Interviewer: The target is a putative MerR-family transcriptional regulator from Actinomycetes, with this sequence: MDDPVHASCGEPVVDPLAGEDCAGTLTIAEAAAATGVSTHTLRYYERAGLMRDPVARATSQHRRYSADDIRWVTFLTRLRMTGMPIREMARYARLAGAGEGNEADRLALLTEHRRRVLERLDEVQRNLAAIDKKIAVYQERIDR

The starting minibinder is: MIEELDDFDKLMYKIFKEELSKPDYELNKEEYKSLLKWHYEDVKREGNPVAIELFEELVKEYL

In silico complex, binder last:
């Protein structure tokens, strides 16, 4: 009966247990726990236009997050943590929410982001090499 | 001067102004401060002087 693949809020309701509320959807507090971000970040993602699909509302008007929403937030958080500009995240979300036909634009955004992430990784590695040199100097002094 | 921002920066300015102006006892302010700092770095990188001035004022006021 509980099929997590089919119990998503923000999709047509086909779950006979859901009625007006989708079975298997999460409250904002549950979504925060599942994604590792705060409830305030979830509200921010919605307000800033970063959600791919509109976040559903229960009859009580409380936000209801589907499994697809959770996967989306998790992906957004990776983009954020790797330094993607918020404007580019919003553009990516709009393209993803517009349906099929814009895969090349989405690929271009992610490919450019990947390039910038690789640049930052290289910079961190160079800084680590400088730290390694300092460590070696102190190790030599201690061994004297 | 806000009217000179593009639609996205207008939205961001509104969000940060509204959330950061709330009473300090709300724990979510630290997260909004981090999000503002992040957007300000992007704004500086983009180079629009109007956007830089406006978001810098928010940074100075709330950070």
């Amino acid at each position: 009966m509980d099929d997590p693949v089919h119990a998503s809020c923000g999709e047509p309701v086909v779950d006979p247990l859901a009625g007006e509320d989708c079975a298997g959807t999460l409250t904002i507090a549950e979504a925060a726990a599942a994604t590792g971000v705060s409830t305030h970040t979830l509200r921010y993602y919605e307000r800033a236009g970063l959600m791919r699909d509109p976040v559903a509302r229960a009859t009580s008007q409380h936000r209801r997050y589907s499994a697809d929403d959770i996967r989306w937030v998790t992906f957004l958080t990776r983009l954020r943590m790797t330094g993607m500009p918020i404007r580019e995240m919003a553009r990516y979300a709009r393209l993803a929410g517009a349906g099929e036909g814009n895969e090349a634009d989405r690929l271009a955004l992610l490919t450019e982001h990947r390039r910038r992430v690789l640049e930052r990784l290289d910079e961190v590695q160079r800084n680590l090499a400088a730290i390694d040199k300092k460590i070696a100097v102190y190790q030599e002094r201690i061994d004297r | 001067m806000i009217e000179e921002l593009d639609d996205f920066d207008k939205l961001m300015y509104k969000i940060f102004k509204e959330e950061l102006s709330k009473p300090d006892y709300e724990l979510n302010k630290e997260e909004y401060k981090s999000l503002l700092k992040w957007h300000y770095e992007d704004v500086k990188r983009e180079g629009n002087p109007v956007a830089i001035e406006l978001f810098e004022e928010l940074v100075k006021e709330y950070l």

Every structure and binding outcome here comes from prediction, and none is measured. What does the binder swap E31R do?

Designer: It is predicted to bind far more weakly. E31, on the binder's second helix, hydrogen-bonds to the target's S38 and T41 and rests against T41. Arginine is longer, positive and unable to accept those bonds, which may be the trouble, though the variant has no reliable bound structure to inspect.

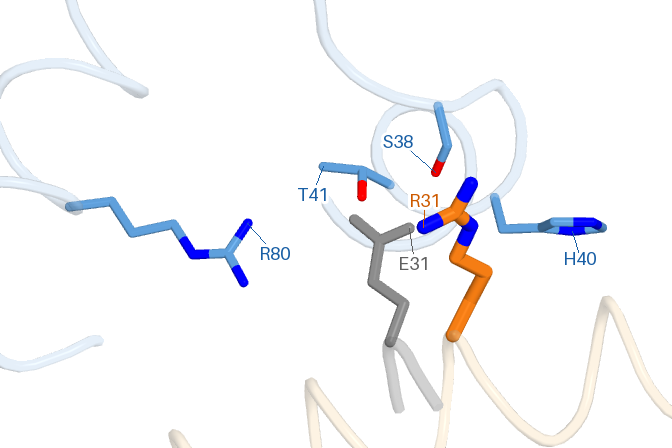
E31R is shown near target S38, H40, T41 and R80, with the old side chain gray, the new one orange and target residues blue. Here and below, any dashes link polar atoms that lie close in one sampled model; some don't hold up in repeat predictions, and the text doesn't count them.

Interviewer: What about D6N+L11V?

Designer: Predicted affinity is lower. The binder's loop residue D6 forms a salt bridge with target R87, which neutral asparagine only grazes. On the first helix, L11 lies against target A48, whereas the shorter valine just brushes target R47. Binder D42 also trades a bond to the target backbone for a bridge to R87. Either swap could be responsible.

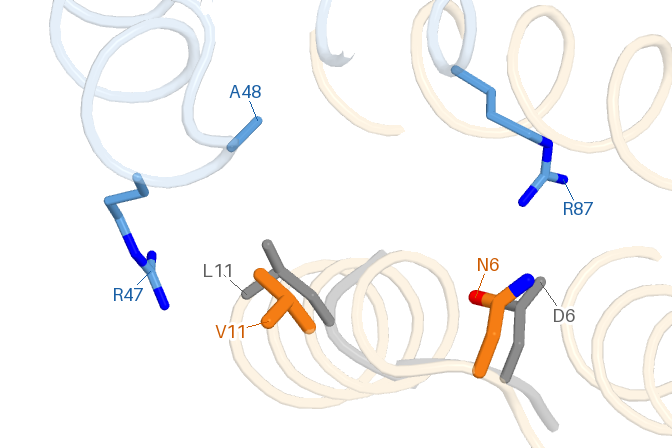
D6N+L11V is shown with target R47, A48 and R87.

Interviewer: How does F8M+D9S fare?

Designer: It is expected to hurt. Binder F8 sits against the target's I86, R87 and A90, and methionine loses touch with A90. Next door, serine reduces D9's salt bridge with R87 to a hydrogen bond. Contacts shift along the second helix too, so the cause is hard to assign.

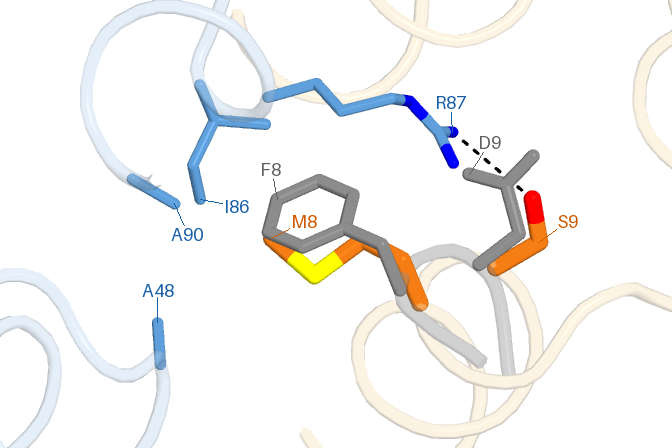
F8M+D9S appears beside target A48, I86, R87 and A90.

Interviewer: And E18D+E46K?

Designer: Predicted affinity is much lower. In the parent sequence, E18 pairs with target R47 and E46 with target R87. Aspartate shortens one acid's reach, and lysine puts a positive charge near an arginine. Both are plausible costs, but the variant's placement is too uncertain to check.

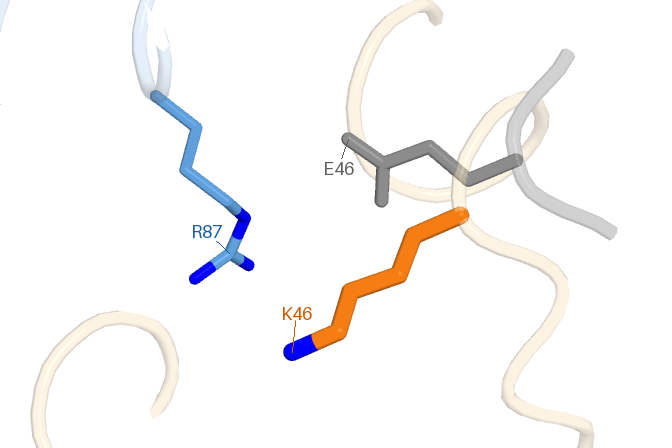
The E46K swap is shown with target R87.

Interviewer: What happens with F8L alone?

Designer: The variant is predicted to bind more weakly, and it has no dependable docked arrangement. Leucine is still hydrophobic, but it probably cannot cover the target's I86, R87 and A90 as the broad phenyl ring does.

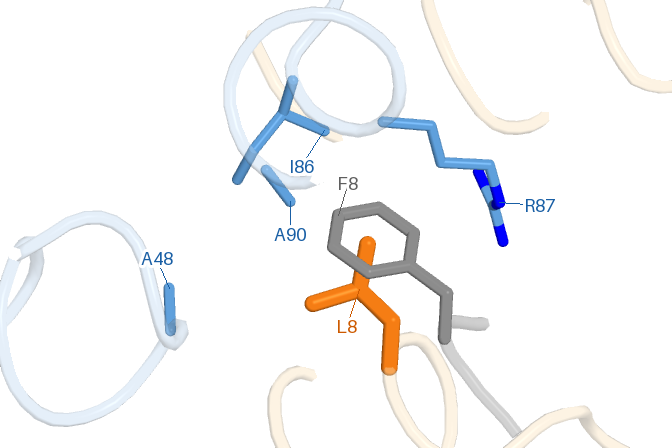
F8L is drawn with target A48, I86, R87 and A90.

Interviewer: What does E31Q do?

Designer: It is expected to hurt, though less than arginine there. Glutamine keeps glutamate's shape without its charge. Its contacts are unresolved, but both results suggest that the site by target S38 and T41 prefers a carboxylate, the stronger hydrogen-bond acceptor.

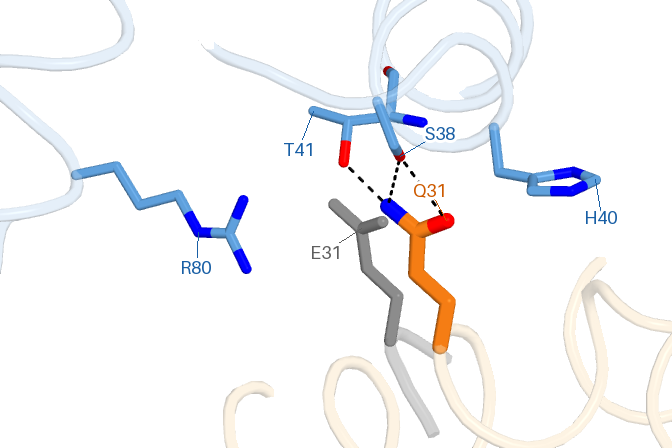
E31Q is shown near target S38, H40, T41 and R80.

Interviewer: How about F16L+E31R?

Designer: This is predicted to bind much more weakly, with no trustworthy bound structure. Binder F16 only skims target Y44 in the parent sequence. E31R produces a large drop by itself, so we learn little about the leucine.

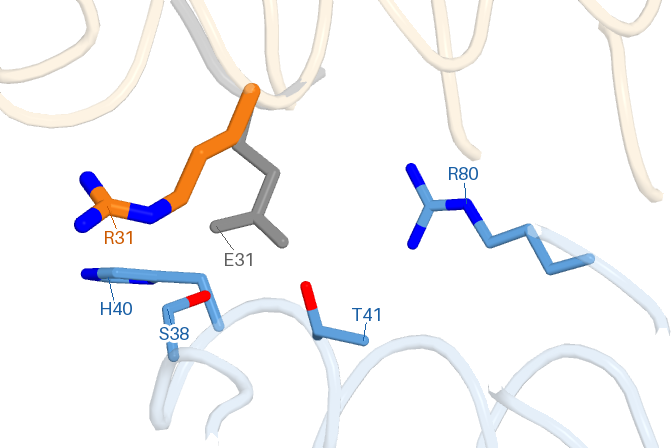
The E31R swap appears with target S38, H40, T41 and R80.

Interviewer: And F8L+L35I?

Designer: Predicted affinity is lower. Binder L35 leans on target Y44 from the second helix, and isoleucine moves its branch closer to the backbone. The new contacts cannot be read reliably, and trimming the F8 ring could account for the result alone.

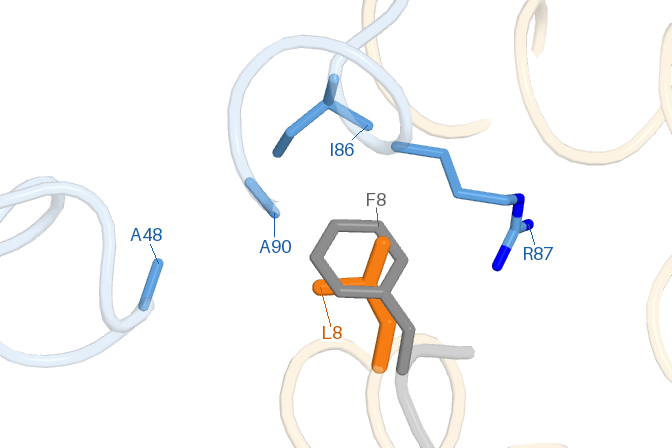
The F8L swap is shown beside target A48, I86, R87 and A90.

Interviewer: What comes of L27I+W38D?

Designer: It is predicted to bind more tightly and becomes the parent sequence. The binder's loop residue L27 has no consistent partner, while isoleucine lightly touches target H40. Binder W38 lies against target R80 and I86, while aspartate just reaches R80. An acid may suit that arginine, but such faint contacts don't fully explain the gain, and neither swap can claim it alone.

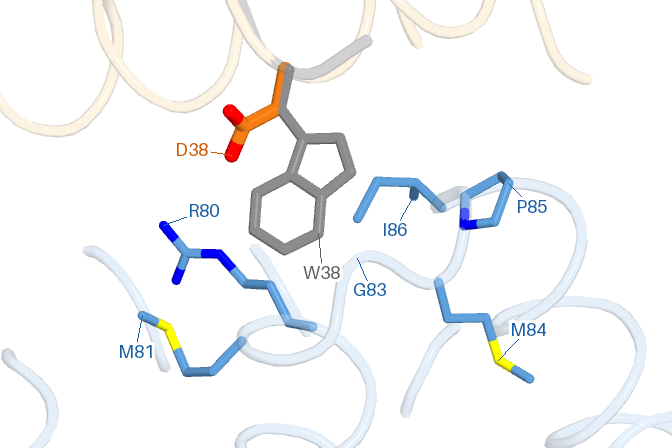
W38D is drawn with target R80, M81, G83, M84, P85 and I86.

Interviewer: From there, what does M12Q+N48D do?

Designer: Predicted affinity is about the same, so the parent sequence stays. Glutamine replaces M12's nonpolar contact with target Y44 by a hydrogen bond, and binder position 48 has no lasting contact either way. Binder E31, S34 and L35 engage target R80, while contacts with target H40 and S38 are lost. These changes may cancel.

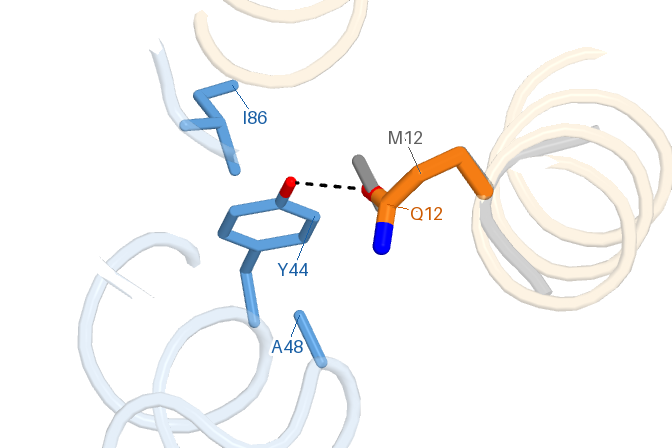
M12Q is shown with target Y44, A48 and I86.

Interviewer: What about D42I?

Designer: It is expected to hurt badly. Binder D42 nestles against target P85 and hydrogen-bonds to the backbone of I86. The variant cannot be placed with confidence, but a branched, nonpolar side chain may fit poorly so near the target's main chain.

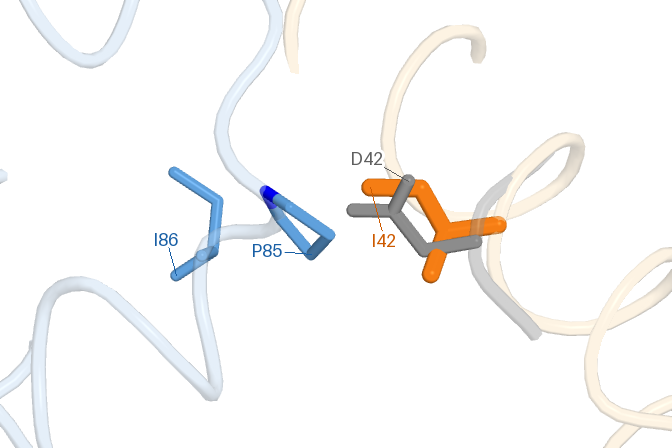
D42I appears next to target P85 and I86.

Interviewer: How does F8E+L35W turn out?

Designer: Predicted affinity is far lower, and no clear binding mode emerges. Glutamate puts a charge where F8 covers the target's nonpolar I86 and A90, and tryptophan may be too large for L35's place against target Y44. Their effects can't be separated.

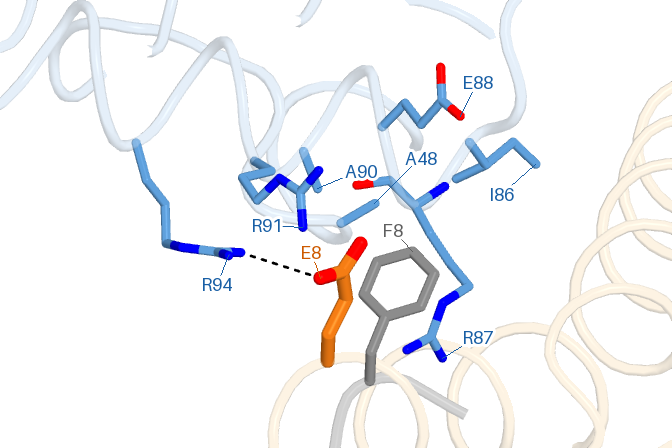
F8E is shown with target residues including I86, R87, A90 and R91.

Interviewer: And L11E+D42F?

Designer: That variant is predicted to bind far more weakly. L11E brings a charge to the hydrophobic contact with target A48, while D42F puts a large ring beside target P85. Crowding there would agree with D42I, though no reliable structure confirms it.

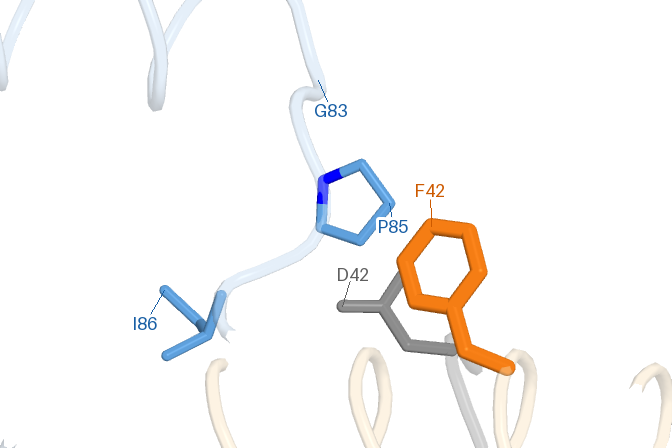
D42F is drawn with target G83, P85 and I86.

Interviewer: What does M12Q+D42S give?

Designer: Predicted affinity is higher, and both swaps enter the parent sequence. Binder Q12 again hydrogen-bonds to target Y44, and the second helix again engages target R80. Binder S42 stays against target P85 but gives up the backbone bond to I86, so that bond seems dispensable. Since M12Q with N48D makes little difference, serine probably matters, perhaps together with glutamine. A small polar residue may fit where isoleucine and phenylalanine do not.

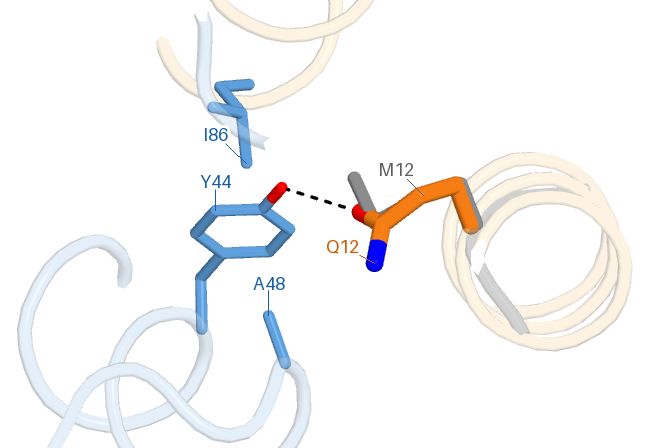
The M12Q swap appears beside target Y44, A48 and I86.

Interviewer: What is the effect of Y32T?

Designer: It is expected to hurt. Binder Y32 lies against target Y44 and hydrogen-bonds to the backbone of target H40. Threonine still bonds to H40 but no longer reaches Y44, which suggests that the ring's contact matters.

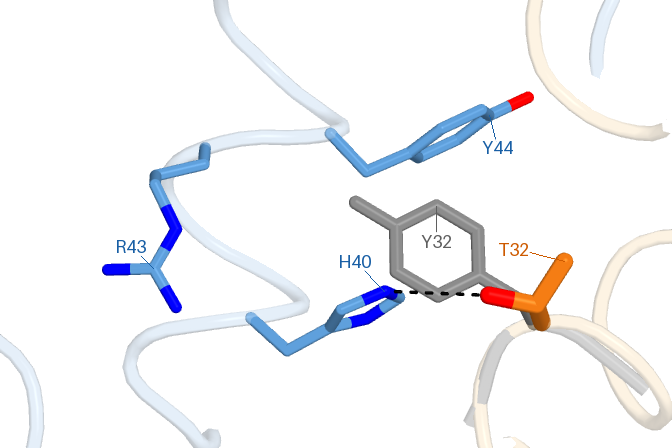
Y32T is shown with target H40, R43 and Y44.

Interviewer: And L35F?

Designer: This variant is predicted to bind more tightly and becomes the parent sequence. Leucine touches the target's Y44, R80 and I86, and phenylalanine keeps those while reaching T41 and Y45. The ring appears to fill this hollow more completely. Binder E31 loses its salt bridge to R80 and settles against target S38 and H40.

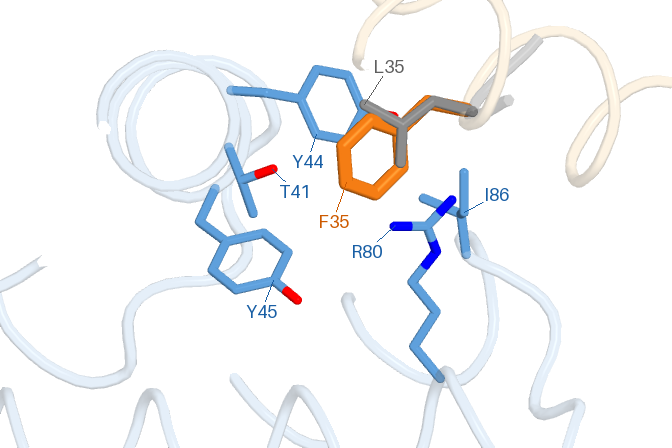
L35F is drawn among target T41, Y44, Y45, R80 and I86.

Interviewer: What does D9S do by itself?

Designer: Predicted affinity is much lower. As in F8M+D9S, the salt bridge to target R87 becomes a hydrogen bond, so a neutral hydroxyl seems a poor substitute for the charge. Farther away, binder E31 loses contact with target S38, and binder S42 with target P85.

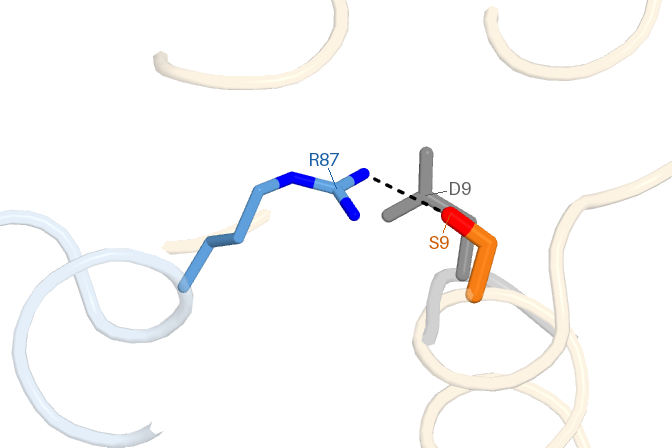
D9S is shown next to target R87.

Interviewer: How about E19D+R45K?

Designer: The pair is predicted to bind more weakly. Aspartate keeps E19's salt bridge with target R47, while lysine loses R45's glancing contact with target P85. Binder N28 even gains a backbone hydrogen bond to target H40, so the contacts offer no clear explanation.

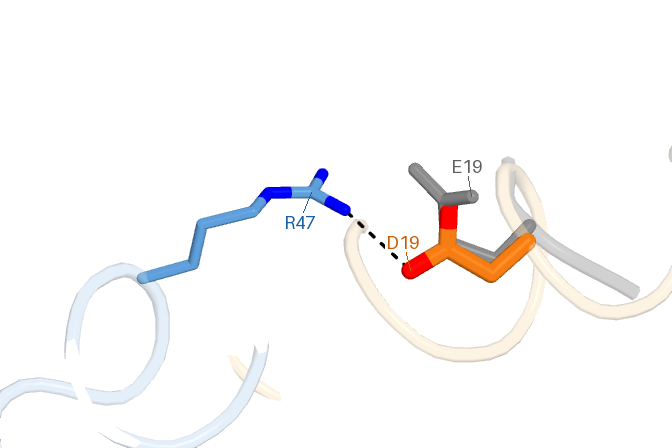
E19D appears with target R47.

Interviewer: And S34I+D38W?

Designer: It is expected to hurt. In this parent sequence, S34 hydrogen-bonds to target R80 and D38 forms a salt bridge with it. Isoleucine finds no steady partner. Tryptophan lies against the target's G83, M84 and I86 and bonds to the M84 backbone, but that apparently doesn't repay the loss of the polar grip on R80.

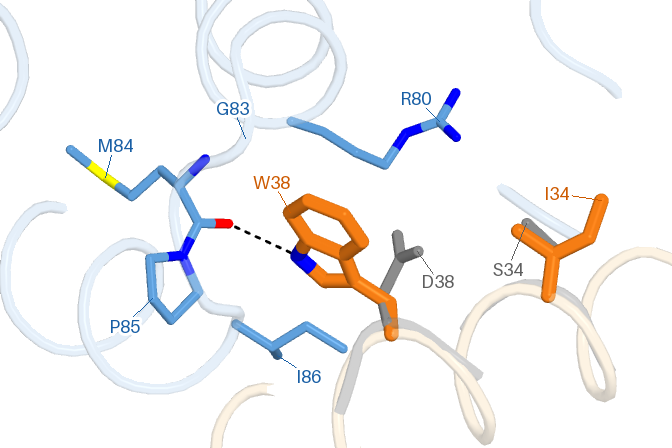
S34I+D38W is shown with target R80, G83, M84, P85 and I86.

Interviewer: Which design comes out best overall?

Designer: The one carrying M12Q+L27I+L35F+W38D+D42S. It is predicted to bind far more tightly than the starting design, and its interface is modelled with confidence. Its sequence is: MIEELDDFDKLQYKIFKEELSKPDYEINKEEYKSFLKDHYESVKREGNPVAIELFEELVKEYL

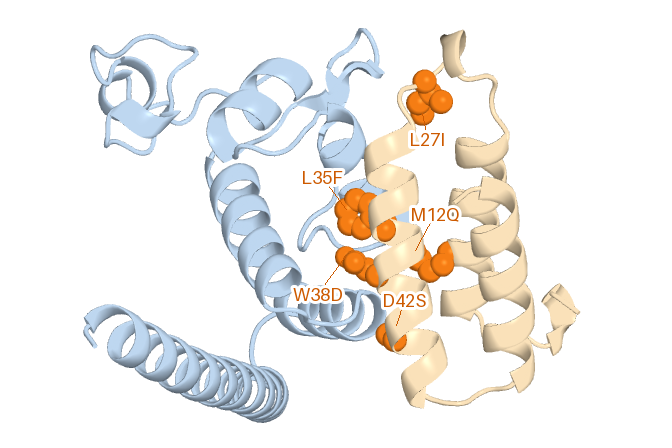
The final complex has the target in pale blue and the binder in pale orange, with side chains that differ from the start as orange spheres.

Interviewer: So what does this target want from a binder?

Designer: The predictions favor aromatic contacts surrounded by acids that meet the target's arginines. Binder F8 covers target I86, R87 and A90, F35 fills the space between target Y44, Y45 and I86, and Y32 rests on Y44. Binder L11 and I15 add hydrophobic contact at target A48.

Around these, binder D6, E46 and D9 pair with target R87, and the evidence is clearest for D9. Binder E18 and E19 meet target R47, while S34 and D38 hold target R80. The predictions also favor glutamate at binder position 31 and a small polar residue at 42, and they accommodate glutamine at 12 beside target Y44.

They argue against neutralizing D9 or E31, putting a positive charge at 31, shrinking the rings at 8 or 32, and adding hydrophobic bulk at 42. Lysine at 46, tryptophan at 35 and acids at 8 or 11 also look best avoided, although that evidence comes only from paired swaps.